The target is a viral HigA2-like helix-turn-helix domain-containing protein, with this sequence: MHKSKLNISDTLRSEIKQQETTTRKLASDVGLHQPQISKVLTGTNYQIDTLIKVLDGLGLEIQLTKKGGE

The starting binder is an antibody Fv: VH: EVQLVESGGGLVKPGGSLRLSCAASGFTDNNYYSHWVRQTPEKRLEWVATIASSGLTTYFPDSVKGRFTISRDNAKNSLYLQMNSLRAEDTAVYYCARGTRLRPGSFSYAMDVWGQGTTVTVSS VL: DIVMTQTPLSLSVTPGQPASISCKSSQRLQDSDGDIRLNWYLQKPGQSPQLLIYYVSNRFSGVPDRFSGSGSGTDFTLKISRVEAEDVGVYYCMQHLGTTYTFGGGTKVEIK

In silico complex, binder last:
Amino acid sequence: MHKSKLNISDTLRSEIKQQETTTRKLASDVGLHQPQISKVLTGTNYQIDTLIKVLDGLGLEIQLTKKGGE
Amino acid sequence: EVQLVESGGGLVKPGGSLRLSCAASGFTDNNYYSHWVRQTPEKRLEWVATIASSGLTTYFPDSVKGRFTISRDNAKNSLYLQMNSLRAEDTAVYYCARGTRLRPGSFSYAMDVWGQGTTVTVSS
Amino acid sequence: DIVMTQTPLSLSVTPGQPASISCKSSQRLQDSDGDIRLNWYLQKPGQSPQLLIYYVSNRFSGVPDRFSGSGSGTDFTLKISRVEAEDVGVYYCMQHLGTTYTFGGGTKVEIK
Repeated sequence: MHKSKLNISDTLRSEIKQQETTTRKLASDVGLHQPQISKVLTGTNYQIDTLIKVLDGLGLEIQLTKKGGE
Repeated sequence: EVQLVESGGGLVKPGGSLRLSCAASGFTDNNYYSHWVRQTPEKRLEWVATIASSGLTTYFPDSVKGRFTISRDNAKNSLYLQMNSLRAEDTAVYYCARGTRLRPGSFSYAMDVWGQGTTVTVSS
Repeated sequence: DIVMTQTPLSLSVTPGQPASISCKSSQRLQDSDGDIRLNWYLQKPGQSPQLLIYYVSNRFSGVPDRFSGSGSGTDFTLKISRVEAEDVGVYYCMQHLGTTYTFGGGTKVEIK
């Protein structure tokens, strides 16, 4: 799995656990089906809009950084 | 103290357009959903739009879908409702509302803070 | 879409007496994890709505304990154990199952 997909999936799994929620509840809250969230969590090919909905439901955002520095 | 202030209401003819604004103050971050809810002259409350914290995900009921758009500018702590193709039944007081998590570990986007409202009248 | 029906349309209550407001939904408001997506709001005269109760029975911050919510399935109740003058206004239930929001028609509470 690409490093960026792994970082995303690990952060999402950690946040789901920390917020004491489930993938089923999150999917319902953001208007997704559970398989769509599962693809994001497993790093399977997914649309960016699916990730954005998951991020909104968890109160997260993505920021990009340049490789090798700031 | 968290406050929401709506503006931009007025009188407009059917088929016209109007843009509402909501200025937010006292928030510590942008981690909240924002909503527009209208109150008809009959005092019914009707949800009309929701926008997620990123500003990229939006939801609308069928009654306004395709006519209304919602946006937010997190740098300015502002929320907007663009209303097009207005009809007489869109006449209402329009409130903006914040939807935040009410407690850790819960996905409750309750409407816990409301503005004072701005009046939109659609009339010939 | 989910229809929310409130009864009665109005109440006239002697101060210090209890009040009870019913809200019925056209379908169950329970999500897949068992949480019930129903809130109560109060709009006092000349004011915007304010949150009273979330998830059926949880009082929002600063809401007096004379307000209580209950219910399950499609039937929900807001009770005021002793109505005070400041409780006058219109009460609305609201569902938030999935990505939509629907309010009940409102129940006006007055002091007689």

The site is largely helical. VH surrounds target Asp56 and its neighbours through Gly59, while CDR-L1 of VL meets target Thr22, Arg24, Lys25 and Asp29. Binder residues are marked VH or VL, unmarked residues are the target's, and numbering is sequential along each chain. All structures and binding outcomes here are computed predictions, not laboratory measurements. Each mutant is built from and compared with the baseline, the best design so far.

What does VL Ser32Pro do in CDR-L1?

Predicted binding is much stronger. Serine rests against Arg24 alone, whereas proline also reaches Lys25 and Ser28. Its ring offers more packing surface and may stiffen the loop, apparently outweighing two lost hydrogen bonds from VH to Asp56. This mutant becomes the baseline.

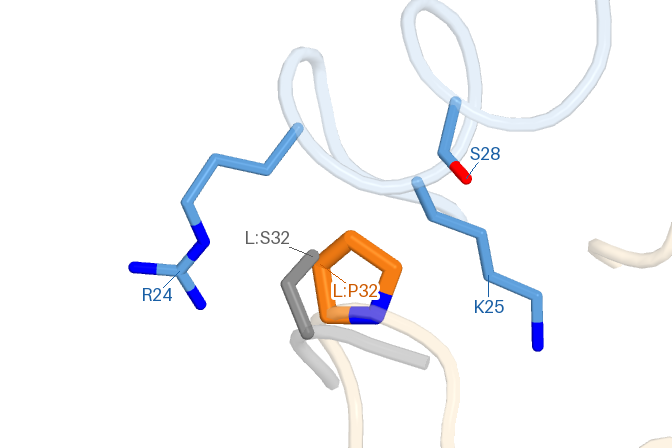
VL Ser32Pro beside Arg24, Lys25 and Ser28, with the old side chain gray, the new one orange and target residues blue. Dashes in these pictures mark polar contacts in a single prediction; a bond that most other predictions lack is treated as absent in the text.

How do VH Asn30Ser and VL Thr99Phe fare together?

The pair is predicted to be very damaging and is dropped. VH Asn30 has no steady target contact, while VL Thr99, in CDR-L3, sits against Val30. The mutant cannot be placed reliably on the target. Crowding by phenylalanine is plausible, but this pair alone cannot assign blame.

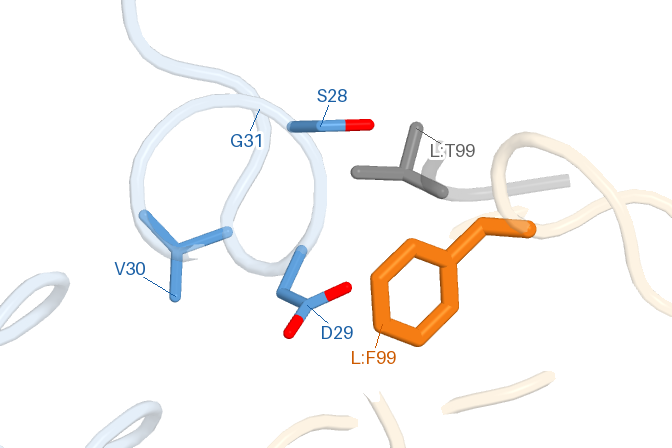
VL Thr99Phe with target Ser28, Asp29, Val30 and Gly31.

What happens with VH Asn31Val in CDR-H1?

It is predicted to be tolerated, with no clear gain, so the baseline stands. Valine lies against Gly59 as asparagine does, suggesting that this contact needs no amide. Elsewhere, VH Thr57 trades Lys53 for more contact with Asp56, and VH Gly105 gains a backbone hydrogen bond to Lys25.

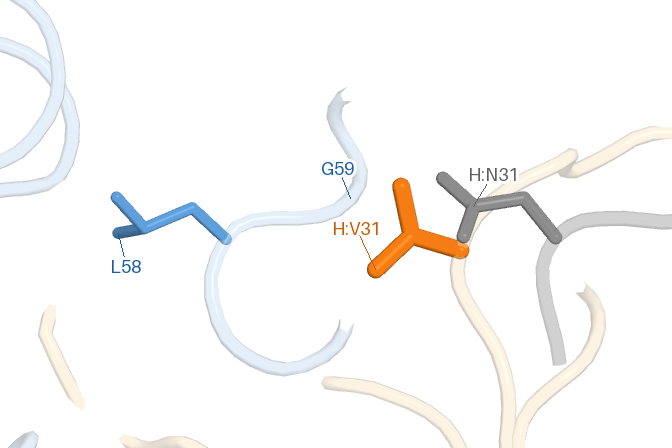
VH Asn31Val near target Leu58 and Gly59.

What about combining VH Phe107Lys, VL Pro32Trp and VL Asp33Thr?

Predicted affinity is lower, and none is kept. The binder shifts: VH position 107, in CDR-H3, leaves Asp29, Val30 and Gly57 for Leu58, and VL position 32 leaves Arg24, Lys25 and Ser28 for Gln18 and Gln19. VL Thr33 loses the aspartate's hold on Thr22 and Lys25. With so much rearranged, no single change can be blamed.

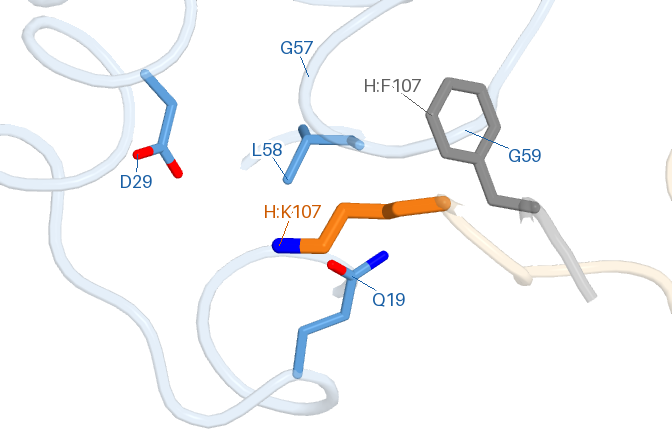
VH Phe107Lys near target Gln19, Asp29, Gly57 and Leu58, with the old binder laid onto the new pose.

What does VL Thr99Phe do by itself?

It is expected to hurt badly and is rejected. Threonine nestles against Val30, but phenylalanine leaves no dependable binding arrangement, probably because its ring needs too much room. This change is enough to account for the earlier result alongside VH Asn30Ser.

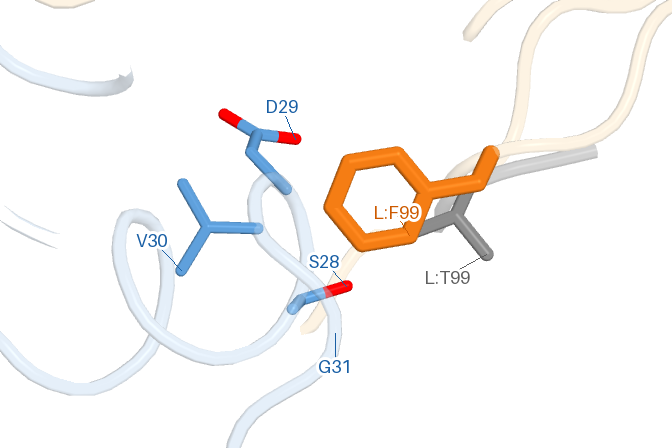
VL Thr99Phe beside the target stretch from Ser28 to Gly31.

How does VH Tyr59Gln affect the CDR-H2 contacts?

Predicted binding is weaker, so tyrosine stays. It both lies against Val30 and hydrogen-bonds to that residue's backbone, whereas glutamine only grazes it. VL Thr99 loses its Val30 contact too. Glutamine can donate hydrogen bonds, but seems to lack the reach and broad face that tyrosine provides.

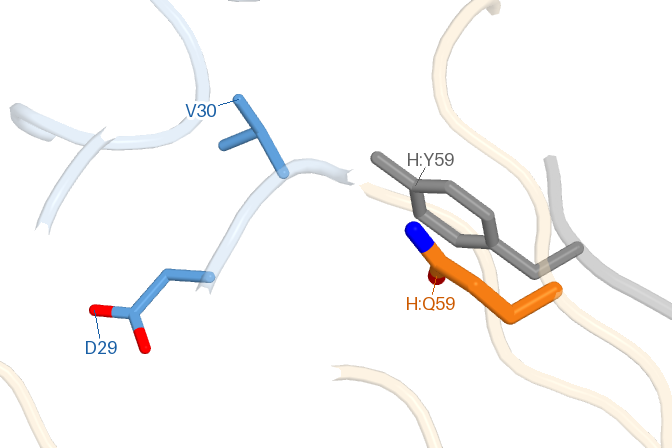
VH Tyr59Gln with target Asp29 and Val30.

What comes of pairing VH Ser54Asp with VL Asp35Ile?

Predicted affinity is far lower, and both are discarded. In the baseline, VH Ser54 hydrogen-bonds to Asp56 and VL Asp35 forms a salt bridge with Lys25. The mutant has no trustworthy placement. One change brings a negative charge toward another, and the other removes a charge pair, so either could contribute.

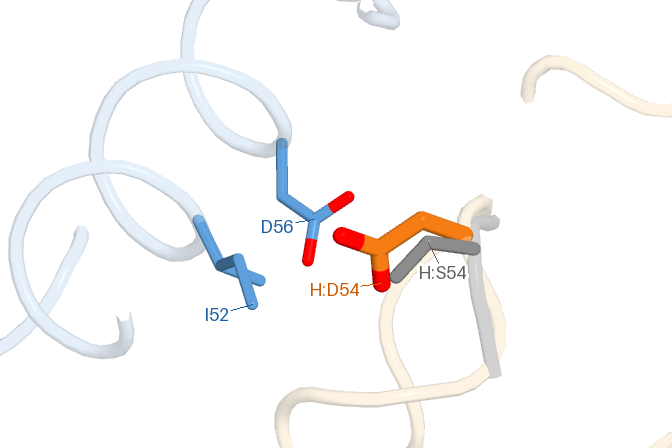
VH Ser54Asp near target Ile52 and Asp56, with the mutant laid onto the earlier design's pose.

What is the effect of VL Pro32Gly?

This change is predicted to be severely damaging, and proline remains. Where proline covers Arg24, Lys25 and Ser28, the glycine mutant yields no convincing complex. Glycine removes the packing surface and frees the backbone, which may leave CDR-L1 poorly organised.

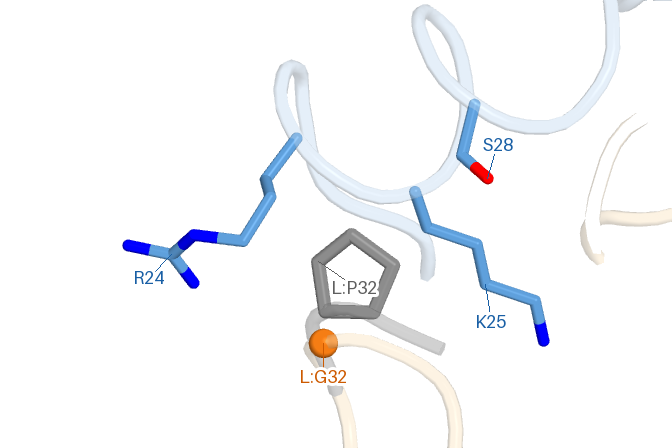
VL Pro32Gly facing target Arg24, Lys25 and Ser28.

And VL Asp33Trp, one position along?

Predicted binding is far weaker, leaving the baseline as it is. Aspartate hydrogen-bonds to Thr22 and fits against Thr22 and Lys25. With tryptophan, the binder's position becomes uncertain. A bulky indole probably suits this polar spot poorly.

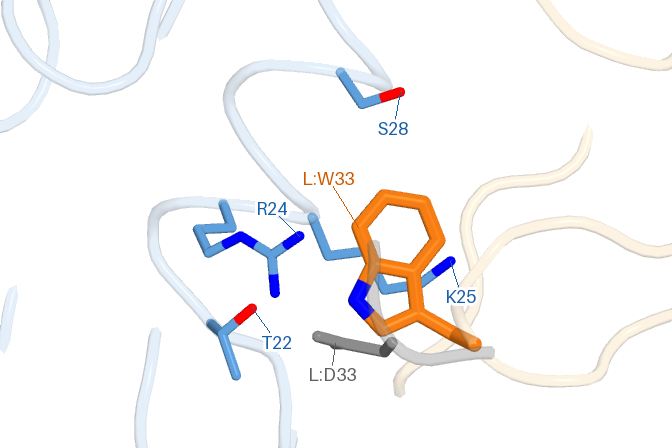
VL Asp33Trp among target Thr22, Arg24, Lys25 and Ser28.

How does the binder respond to VH Tyr33Trp with VH Phe107Leu?

The combination is predicted to be advantageous and becomes the baseline. In CDR-H1, tryptophan presses against Asp56, which tyrosine only brushes. In CDR-H3, leucine keeps the contacts with Asp29 and Gly57, gives up Val30 and adds a backbone hydrogen bond to Asp29. VH Thr57 also engages Asp56 more fully. A closer fit around both aspartates may explain the gain, though neither change is tested alone.

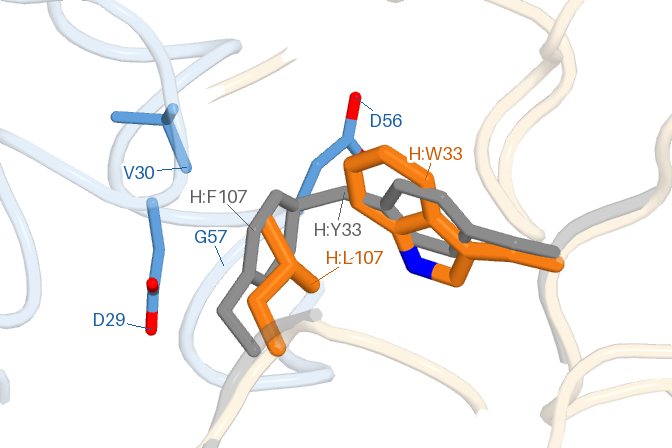
VH Phe107Leu and VH Tyr33Trp with target Asp29, Val30, Asp56 and Gly57.

What follows from VH Trp33Tyr, VL Pro32Gly and VL His96Asn?

Together they are expected to hurt greatly, and all are set aside. VH Tyr33 still meets Asp56 and hydrogen-bonds to its backbone, while VL position 96 has no steady contact either way. VL Gly32 replaces proline's broad packing with a backbone hydrogen bond to Arg24. Given its earlier result alone, glycine is the likeliest cause.

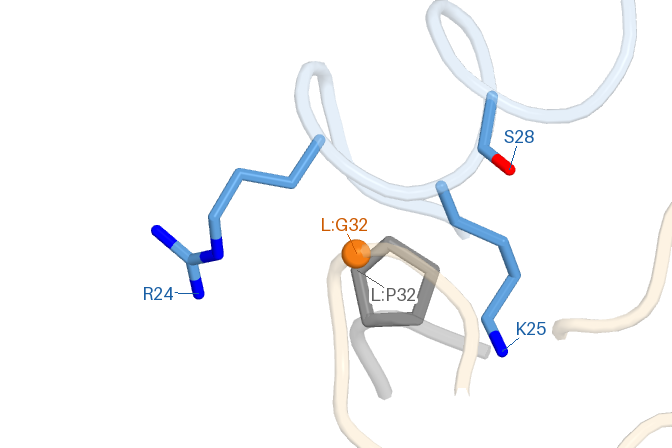
VL Pro32Gly alongside target Arg24, Lys25 and Ser28.

Where do VH Arg103Gly, VH Leu107Ile and VL Pro32Ser lead?

They lead to lower predicted affinity, so the baseline holds. VH position 103 has no steady contact before or after. VH Ile107 loses Asp29 and only skims Gly57, and VL Ser32 retains just Arg24. New contacts elsewhere, including a salt bridge from VL Asp33 to Lys25, do not compensate. Losing proline probably contributes, since it reverses an earlier gain.

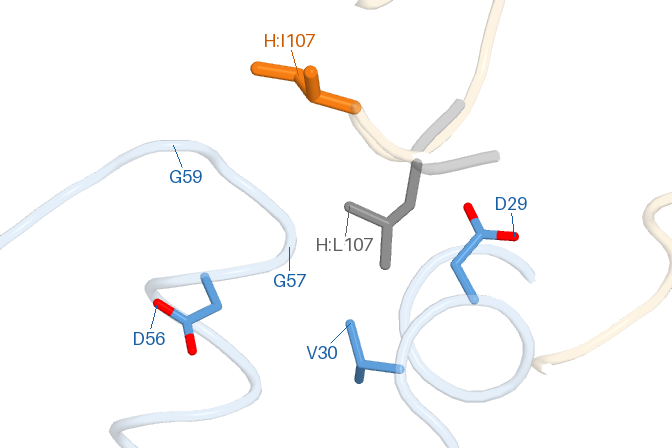
VH Leu107Ile near target Asp29, Val30, Asp56 and Gly57.

What about VH Asn30Ser, VH Ser106Gly and VL Asp33Ser?

This set is expected to help, and it forms the new baseline. VH position 30 still has no steady contact, and VH position 106 remains marginal. VL Ser33 keeps Lys25 but loses Thr22. VH Arg103 gains contact with Gln19, while VL Asp35 loses its salt bridge and VH Leu107 its backbone hydrogen bond. These contacts do not readily explain the improvement.

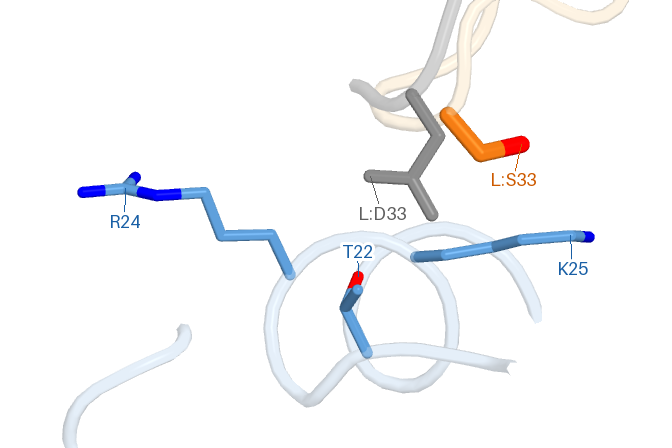
VL Asp33Ser with target Thr22, Arg24 and Lys25.

How does VH Leu107Ile behave alone?

Predicted binding is essentially unchanged, and leucine is retained. Both isomers lie against Asp29 and Gly57, so in this setting the branching of the hydrophobic side chain seems to matter little.

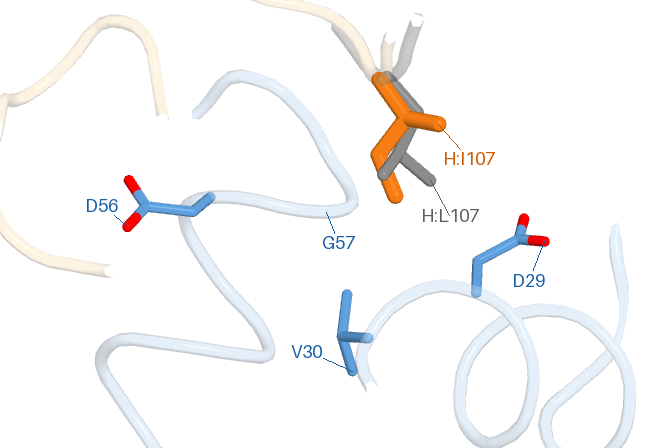
VH Leu107Ile beside target Asp29, Val30, Asp56 and Gly57.

What does VL Pro32Ile bring?

It brings much lower predicted affinity and is not adopted. Isoleucine keeps Arg24 and Lys25 but misses Ser28. The binder shifts, and VH Thr57 loses its grip on Asp56 as VH Ser53 and VH Ser54 gain hydrogen bonds there. Hydrophobicity alone appears insufficient, which points to proline's shape and rigidity.

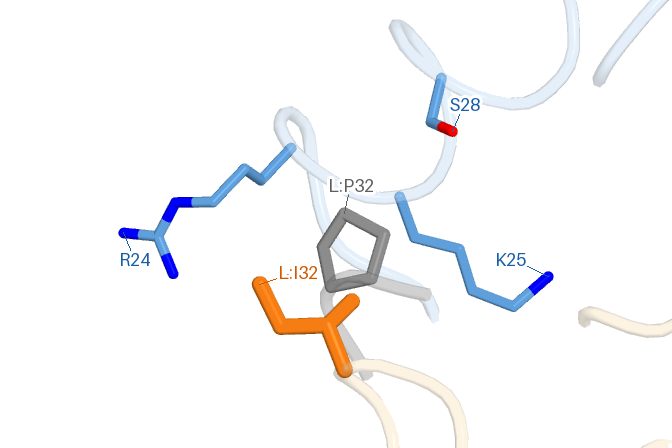
VL Pro32Ile next to target Arg24, Lys25 and Ser28.

How does VL Thr99Gln turn out?

It is predicted to be highly damaging, so threonine stays. Glutamine exchanges packing against Val30 for a hydrogen bond to the Ser28 backbone. The binder moves, again separating VH Thr57 from Asp56. Like phenylalanine, glutamine may be too large for this spot.

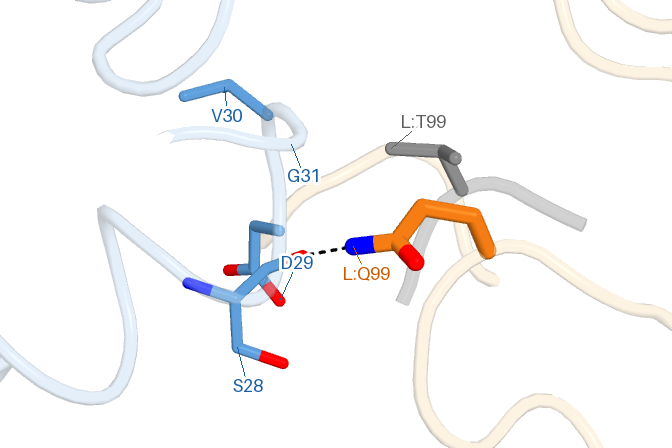
VL Thr99Gln with target Ser28, Asp29, Val30 and Gly31.

The best design overall carries VH Asn30Ser, VH Tyr33Trp, VH Ser106Gly, VH Phe107Leu, VL Ser32Pro and VL Asp33Ser. Its predicted binding is far stronger than that of the starting Fv, although confidence in the modelled interface is moderate.

Its sequence is: VH: EVQLVESGGGLVKPGGSLRLSCAASGFTDSNYWSHWVRQTPEKRLEWVATIASSGLTTYFPDSVKGRFTISRDNAKNSLYLQMNSLRAEDTAVYYCARGTRLRPGGLSYAMDVWGQGTTVTVSS VL: DIVMTQTPLSLSVTPGQPASISCKSSQRLQDPSGDIRLNWYLQKPGQSPQLLIYYVSNRFSGVPDRFSGSGSGTDFTLKISRVEAEDVGVYYCMQHLGTTYTFGGGTKVEIK

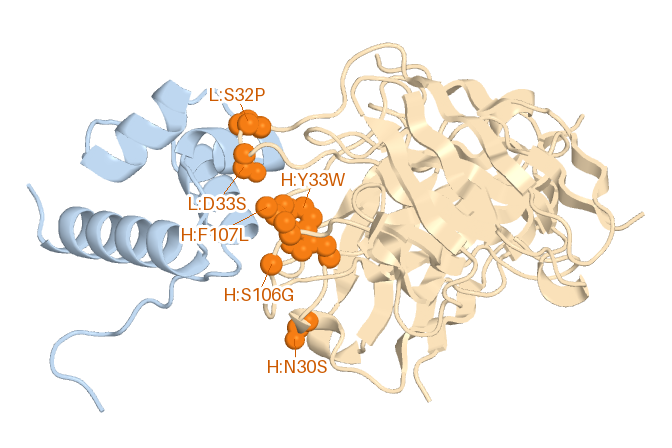
The whole final complex, with the target pale blue, the binder pale orange and side chains that differ from the start as orange spheres.

What does this target want from a binder?

The predictions favor proline at VL 32 against Arg24, Lys25 and Ser28, the clearest single gain. At Val30 they favor a compact threonine at VL 99 and a tyrosine at VH 59 that both packs and hydrogen-bonds. Asp56 is held by the hydroxyl-bearing VH Ser54 and VH Thr57, with VH Trp33 and VH Ala52 packed alongside. Asp29 pairs with VL Arg37 and accepts either leucine or isoleucine at VH 107. A small polar residue suits VL 33, though support for serine there, as for VH Trp33, comes only from combined changes.

The predictions argue against glycine, serine or isoleucine at VL 32, tryptophan at VL 33, larger side chains at VL 99 and glutamine at VH 59. An acid at VH 54 and lysine at VH 107 are also suspect, but neither is tested alone. An extra hydrogen bond is no assurance of stronger predicted binding when it comes at the cost of close packing.